The target is a ChsH2 rubredoxin-like zinc ribbon domain-containing protein from a Thorarchaeota archaeon, possibly just one domain of it.

Target sequence: MSNIRIKASKCQECDKVIVPPRDLCPYCRHKSTGTNLIELRNEGEVLSFTELHKPPEGFNSPLKMALVKLEYDAVVLCLGAEDFNSQVEIGSLVNLTYDSEGRVRFSLE

The binder is a nanobody, and both chains are numbered sequentially.

Starting sequence: QVKLEESGGGLVQAGGSLRLSCAASERIDSALLMAWFRQAPGAEREFVAVIIPIFDATYYADSVKGRFTISRDNAKVTVYLQMNNLKREDTAVYFCAVALPGYGFVDPEEYDYWGQGTQVTVSS

Backbone model:
């Protein structure tokens, strides 16, 4: 069981949900009166997945990356958990966590 | 250390078009995020567009969606912003930025490398 929540903000004008949270909506700034802080469940669905076998310096090889859809259609670009070695496919259900550097990571449920 | 240099800004009449370029000092890895931000006088930098090359995914601020297009060249050293149907509210300094993955992509604080900016001025 995970009590981890994903911090987000919701725009008061366009209702878009932004991760990580931000005081002003980056999509409709000139119309926005602000954003509300909310917390999302850390459960999501994989929209796209790939592995980089020659990742940038500072990342372990292979680097697993995914676009993950959370509740309210929020989309997060996240990395595979450091010990993640399972296969995922589009539609896989995953849980998100924060690593020690504050990056968002995914793993299978 | 990546260095970024924007070009292509200038004065244009409302309804006109401009194409901004951002040249990187070295090839930008497909795992990195590339974005455009803009800043009007007295305002904070605001998100304009991002490209996530590894997934061929792009995201746009609502204020520019349908008018602006972000892209990059096959050599992975230049990012472009095609700006069509320009409006007075598009007047700003435009900044190119690059980020490592694992954070968000719409906040300036999430970007590690920045260009110096190029001025875009849209006249009545």
């Amino acid at each position: 069981m995970s009590n981890i929540r994903i911090k987000a903000s919701k725009c008061q004008e366009c209702d878009k949900v932004i991760v990580p949270p931000r005081d002003l909506c980056p999509y409709c700034r000139h119309k926005s009166t602000g954003t509300n802080l909310i917390e999302l469940r850390n459960e999501g669905e994989v929209l796209s997945f790939t592995e980089l076998h020659k990742p940038p310096e500072g990342f372990n090889s292979p680097l697993k990356m995914a676009l993950v859809k959370l509740e309210y259609d929020a989309v997060v670009l996240c990395l595979g958990a450091e010990d993640f070695n399972s296969q995922v496919e589009i539609g896989s259900l995953v849980n998100l966590t924060y690593d020690s550097e504050g990056r968002v990571r995914f793993s299978l449920e | 250390q990546v260095k970024l240099e924007e070009s292509g800004g200038g004065l244009v009449q409302a309804g006109g078009s401009l194409r901004l370029s951002c040249a990187a000092s070295e090839r930008i890895d497909s795992a990195l995020l590339m974005a455009w931000f803009r800043q009007a006088p007295g305002a904070e930098r605001e998100f304009v567009a991002v490209i996530i090359p590894i997934f061929d995914a792009t995201y746009y601020a609502d204020s520019v969606k349908g008018r602006f297009t972000i892209s990059r060249d096959n050599a992975k050293v230049t990012v472009y912003l095609q700006m069509n149907n320009l409006k007075r509210e598009d007047t700003a300094v435009y900044f190119c930025a690059v980020a490592l993955p694992g954070y968000g992509f719409v906040d300036p604080e999430e970007y590690d490398y920045w260009g110096q900016g190029t001025q875009v001025t849209v006249s009545s």

The target's site combines strands bearing M65, L67, L77 and L79 with loops bearing P20, R22, P26, Y27 and R29. All structures are computed, and each mutation's effect is inferred from how well the modelled interface holds up, with nothing measured. Every mutant is compared with the parent, the best design so far, and mutations are always in the binder.

Problem: What happens with A31->I and G102->V? A31 in CDR1 rests on target P56, and G102 in CDR3 makes a backbone hydrogen bond with target V104.

Solution: The predicted effect is negative, and no reliable pose emerges. Both mutations put branched side chains in place of small residues, so crowding is plausible, though either could be responsible.

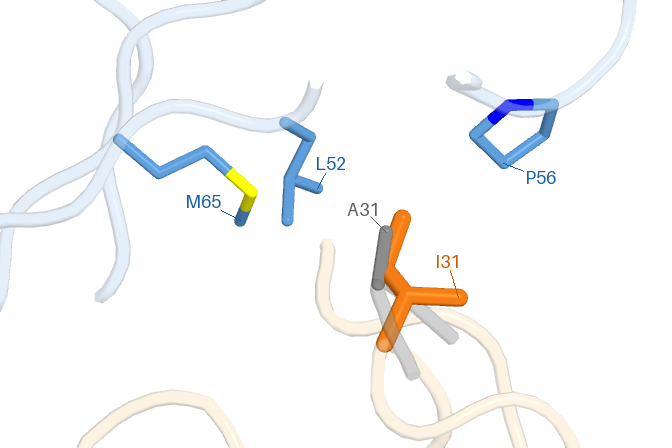
A31->I near target L52, P56 and M65, with the old side chain gray, the new one orange and target residues blue. Each close-up shows one of several predicted models, with close polar atoms joined by dashes; the text goes by what most predictions agree on, which may be fewer bonds.

Problem: How do Y103->W and G104->E fare in CDR3? Y103 lies against target G102 and R103 and hydrogen-bonds to the target's E101 backbone, while G104 only grazes target V19 and P20.

Solution: Together they have a negative predicted effect, leaving the binder's placement uncertain. Tryptophan lacks tyrosine's hydroxyl, and the loop may need glycine's small size or flexibility at 104.

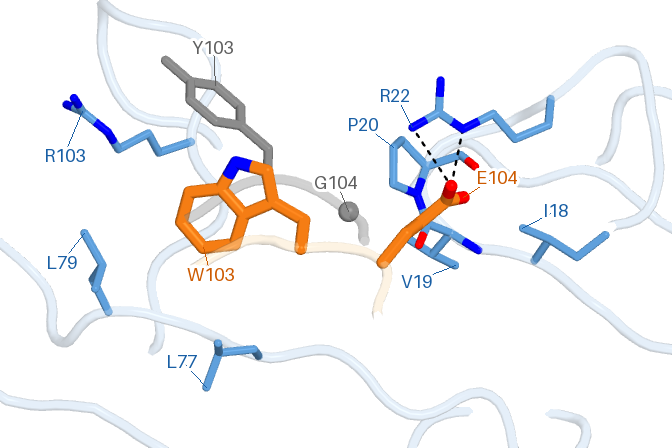
Y103->W and G104->E near target V19, P20, R22 and R103.

Problem: What comes of L33->D and V106->T? L33 in CDR1 contacts target L77, and V106 in CDR3 contacts target P26.

Solution: This mutant's predicted effect is negative, with no trustworthy complex. Both mutations bring polar groups to nonpolar partners, probably giving up water without gaining hydrogen bonds in return.

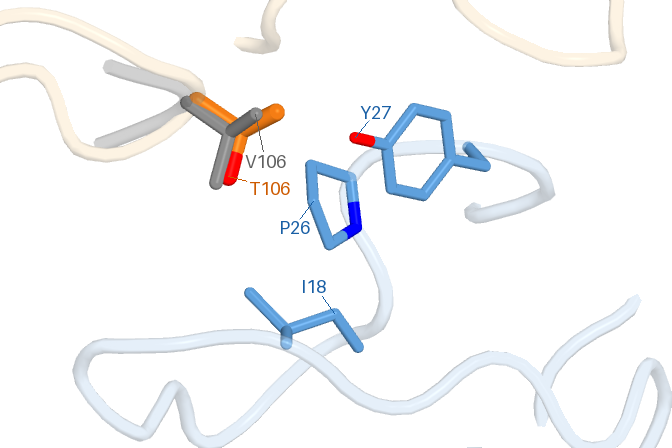
V106->T near target I18, P26 and Y27.

Problem: What about Y59->F with G104->F? Y59 in CDR2 just brushes target L67 and V75, as G104 does target V19 and P20.

Solution: The prediction is for a negative effect, without a dependable pose. Both mutants replacing G104 lose ground, which suggests little room there, although each carries another mutation.

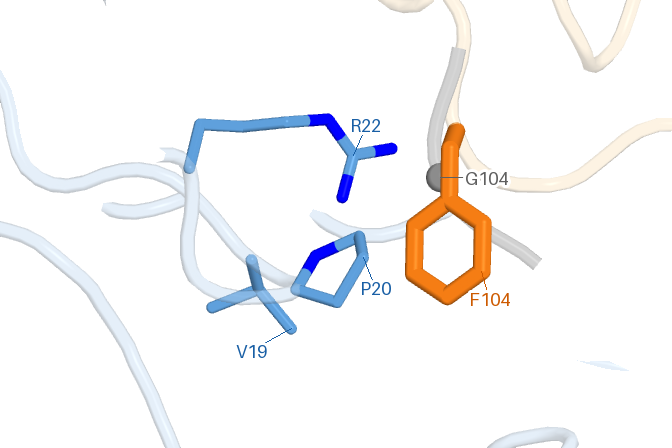
G104->F near target V19, P20 and R22.

Problem: What do P101->E and E110->K do in CDR3? P101 sits on target M65, L77 and L79, its backbone hydrogen-bonded to target R103. E110 touches target P20.

Solution: Their predicted effect is negative, and the pose is unresolved. Glutamate may be poorly suited to that hydrophobic patch, and lysine could be repelled by nearby target R22.

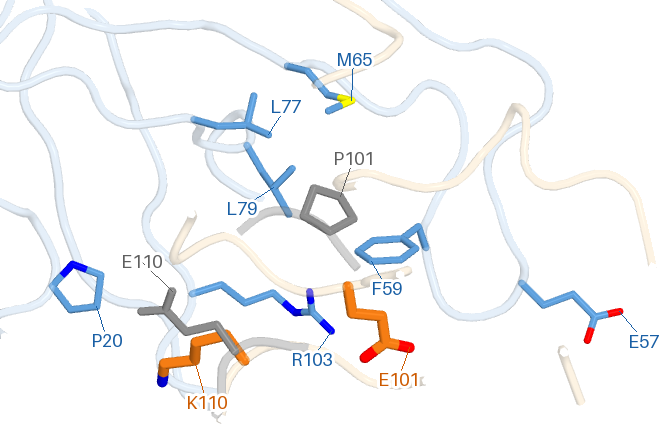
P101->E and E110->K near target P20, M65, L77, L79 and R103.

Problem: How do P101->T and Y103->F compare? They replace the proline on target M65, L77 and L79 and the tyrosine against target G102 and R103.

Solution: The predicted effect is roughly neutral, so the parent stays. T101 contacts target F59, while F103 settles on target F59, M65, L77 and L79. Binder D29 and A31 leave target P56. The ring takes over the proline's patch, perhaps offsetting the losses.

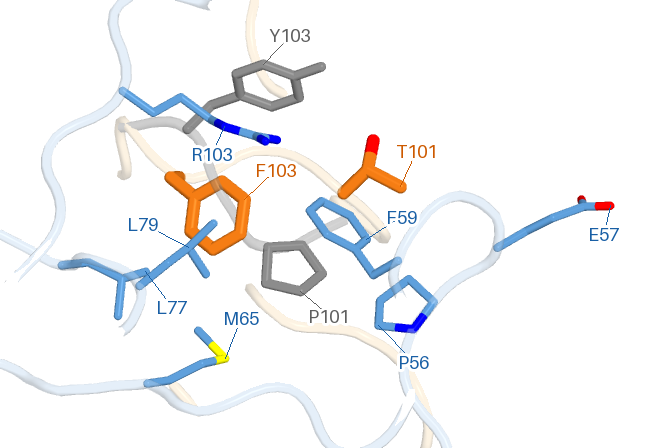
P101->T and Y103->F near target F59, M65, L77 and L79.

Problem: What follows from F55->M and P101->Y? F55 in CDR2 covers target S48, F49, T50, M65, A66, L67 and L77, and P101 occupies the patch around target M65, L77 and L79.

Solution: A large positive effect is predicted, and this mutant becomes the parent. The pose shifts. M55 keeps most of the old contacts but releases target M65 and L77. Y101 lies on target F59, M65, L77, L79 and R103 and hydrogen-bonds to the L77 backbone. Tyrosine seems to fill the patch while anchoring itself, though this pair cannot apportion the credit.

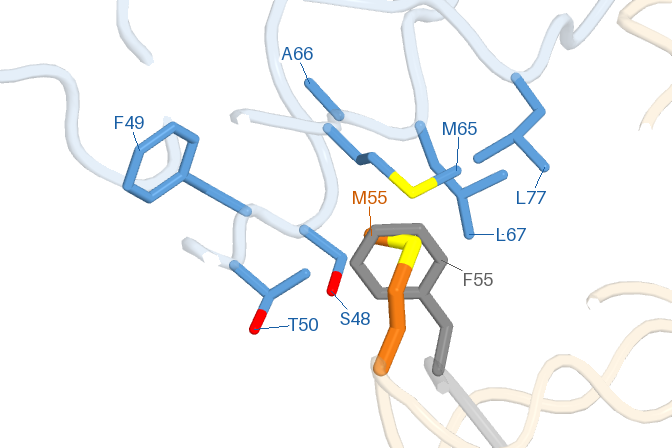
F55->M near target S48, F49, T50, A66 and L67.

Problem: What does Y103->G do by itself? In the new pose, Y103 nestles against target V19, P20, V76 and V104 and makes a backbone hydrogen bond with target L77.

Solution: The predicted effect is strongly negative. G103 retains the hydrogen bond but none of the side-chain packing. The ring's burial probably matters, and glycine may also loosen the loop.

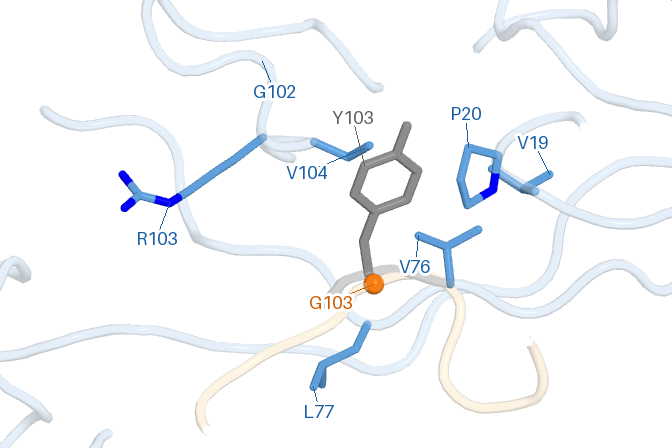
Y103->G near target V19, P20, V76, L77 and V104.

Problem: And Y101->F, which removes only a hydroxyl? Y101 spans target F59, M65, L77, L79 and R103, with a hydrogen bond to the L77 backbone.

Solution: This small change has a large negative predicted effect. The hydrogen bond disappears, and F101 keeps only target L79. The hydroxyl likely holds the ring in position on the patch.

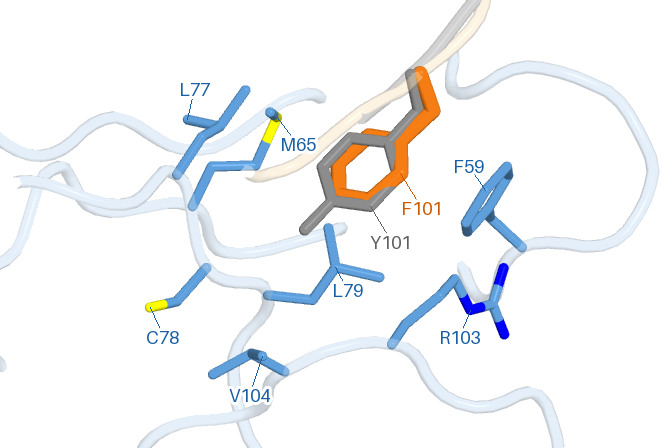
Y101->F near target F59, M65, L77, L79 and R103.

Problem: How does the binder respond to I52->M and Y101->W? I52 in CDR2 touches target L67 and L77, while Y101 covers its patch and bonds to the target's L77 backbone.

Solution: The effect is predicted to be negative. M52 keeps only target L67, and W101 reaches target M65 and L79 without the hydrogen bond. As with phenylalanine, a ring alone appears insufficient, though M52 may contribute.

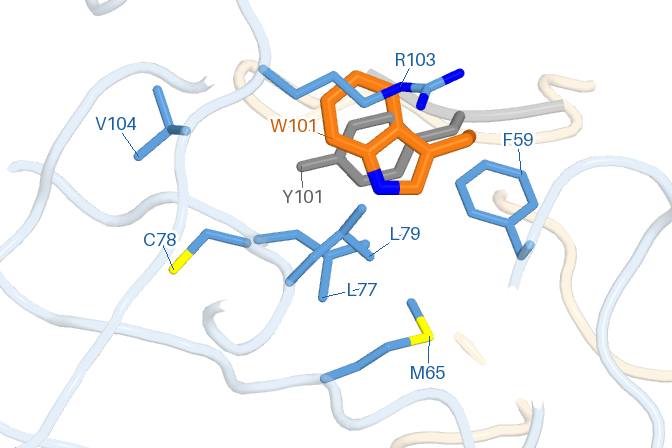
Y101->W near target F59, M65, L77 and L79.

Problem: What is the effect of E110->D? In this parent, E110 forms a salt bridge with target R22.

Solution: The predicted effect is positive, and the mutation is carried forward. D110 keeps the bridge. Elsewhere, binder A43 meets target R29, and binder M55 trades target S48 and F49 for M65 and L77. The shorter acid may seat the binder a little differently, but the contacts offer no clear explanation.

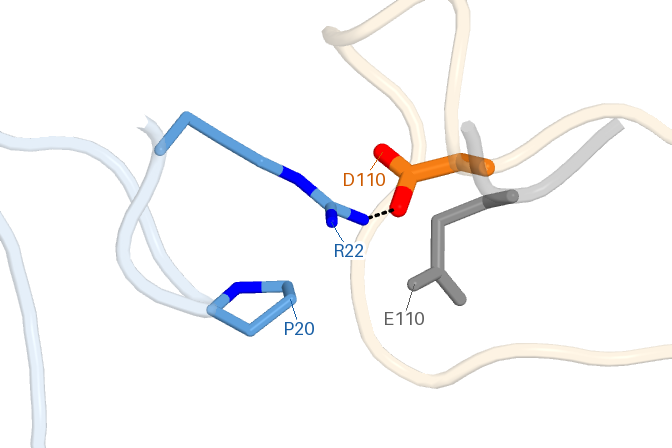
E110->D near target P20 and R22.

Problem: Where do I52->L and D110->S lead? I52 rests on target L67 and L77, and D110 pairs with target R22.

Solution: The predicted effect is about nil, and the parent is retained. L52 keeps target L77, while S110 has no lasting contact. Binder F47 gains target P26, and binder M55 regains target S48 and F49. Either this salt bridge is dispensable or other changes compensate.

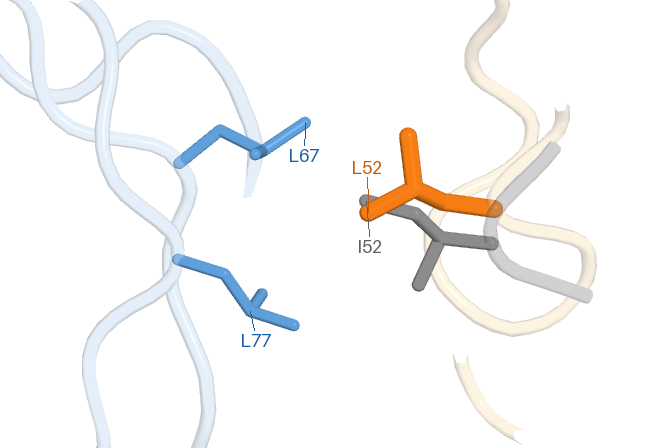
I52->L near target L67 and L77.

Problem: What about I52->V with M55->Y? I52 contacts target L67 and L77, and M55 lies across target T50, M65, A66, L67 and L77.

Solution: The pair has a strongly negative predicted effect, with no credible pose. Valine may fall short of the leucines, or a rigid ring with a hydroxyl may fit badly where methionine can bend.

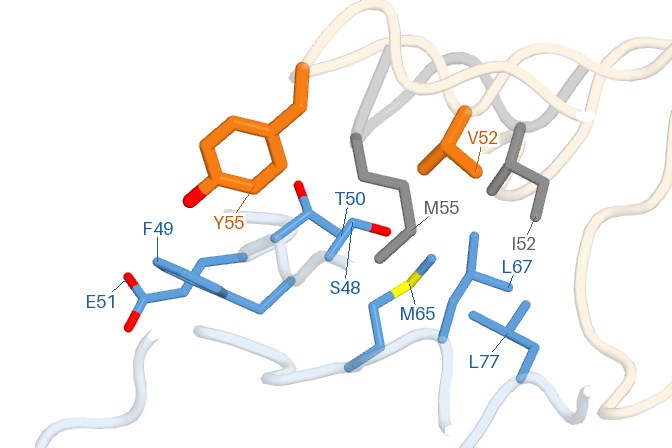
I52->V and M55->Y near target T50, M65, L67 and L77.

Problem: How do Y103->I and F105->R perform? Y103 contacts target V19, P20 and V104 and bonds to the target's L77 backbone. F105, also in CDR3, sits on target L67, V75 and V76.

Solution: Their predicted effect is heavily negative, and the binder cannot be placed with confidence. Losing the ring at 103 may cost packing, as it does with glycine, while arginine brings a charge to a greasy surface.

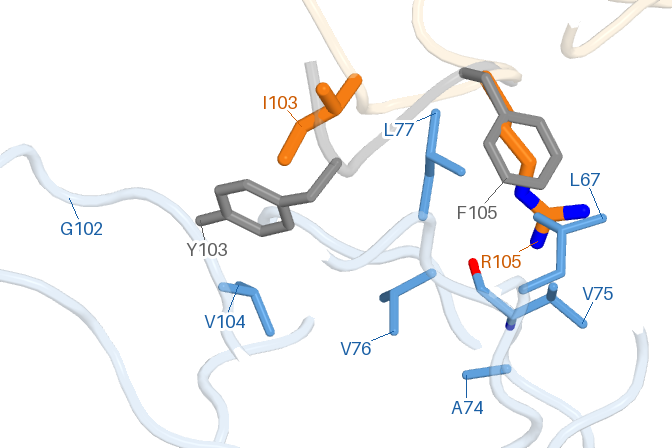
Y103->I and F105->R near target L67, V75, V76 and V104.

Problem: What results from A99->G and F105->I? A99 in CDR3 has no persistent target contact, whereas F105 touches target L67, V75 and V76.

Solution: A positive effect is predicted, making this the new parent. G99 stays clear of the target, and I105 touches only target V75. Binder M55 swaps target L67 for S48, and binder D29 nears the like-charged target E57. These contacts do not explain the gain; a smaller hydrophobe or a more flexible loop might let CDR3 settle better.

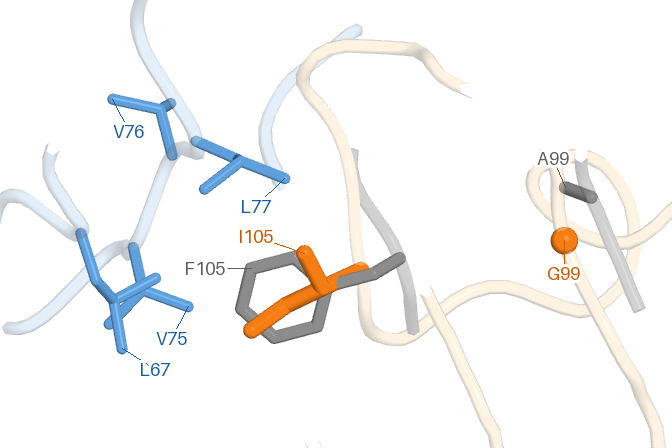
A99->G and F105->I with target L67, V75, V76 and L77.

Problem: What happens with M55->F and Y101->F? M55 contacts target S48, F49, T50, M65, A66 and L77, with a backbone hydrogen bond to S48. Y101 lies on target F59, M65, L77 and R103 and bonds to the L77 backbone.

Solution: The predicted effect is negative and large. F55 packs broadly but lacks the bond to target S48, and binder I54 loses its backbone bond to target T50. F101 touches only target P56 and M65. Since Y101->F is costly alone, the missing hydroxyl could account for much of this.

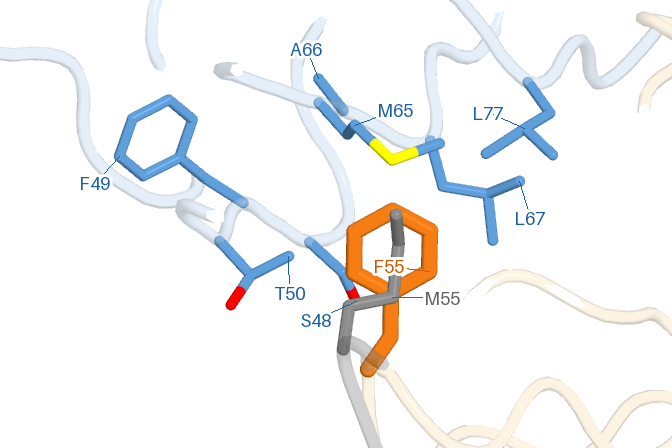
M55->F near target S48, F49, T50, M65 and L67.

The best design carries F55->M, A99->G, P101->Y, F105->I and E110->D. Its modelled interface is confident, and its predicted gain over the start is large.

Final sequence: QVKLEESGGGLVQAGGSLRLSCAASERIDSALLMAWFRQAPGAEREFVAVIIPIMDATYYADSVKGRFTISRDNAKVTVYLQMNNLKREDTAVYFCAVGLYGYGIVDPEDYDYWGQGTQVTVSS

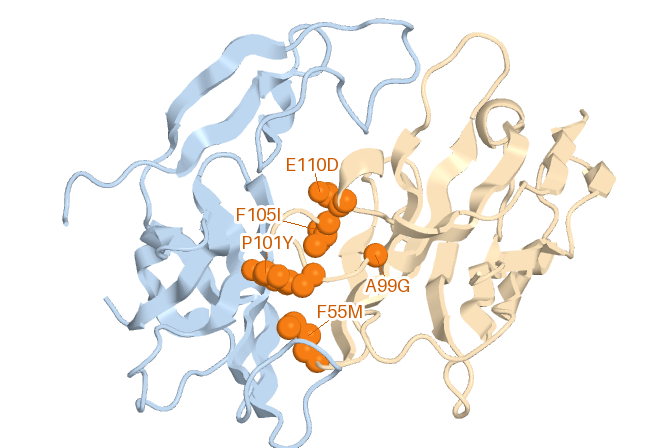
The whole final complex, with the target pale blue, the binder pale orange and side chains that differ from the start as orange spheres.

For this target, the predictions favor two CDR3 tyrosines above all. Binder Y101 covers target F59, M65 and L77 and hydrogen-bonds to the L77 backbone, while binder Y103 fills the space by target V19, P20 and V104. Single mutations support both.

With less direct evidence, they favor hydrophobic binder residues around that core: isoleucine or leucine at 52, methionine at 55, isoleucine at 105 and valine at 106. Binder F47 also covers target P26 and Y27. At the rim, acids meet the target's basic residues, with binder D107, E109 and D110 at R22, E46 at R29 and D62 at K16. Aspartate is preferred to glutamate at 110, although that bridge may be optional.

The predictions argue most clearly against removing the hydroxyl at binder position 101 or the ring at 103. From paired mutations alone, they also discourage replacing binder G102 or G104 with larger residues and putting charges on the target's hydrophobic strands.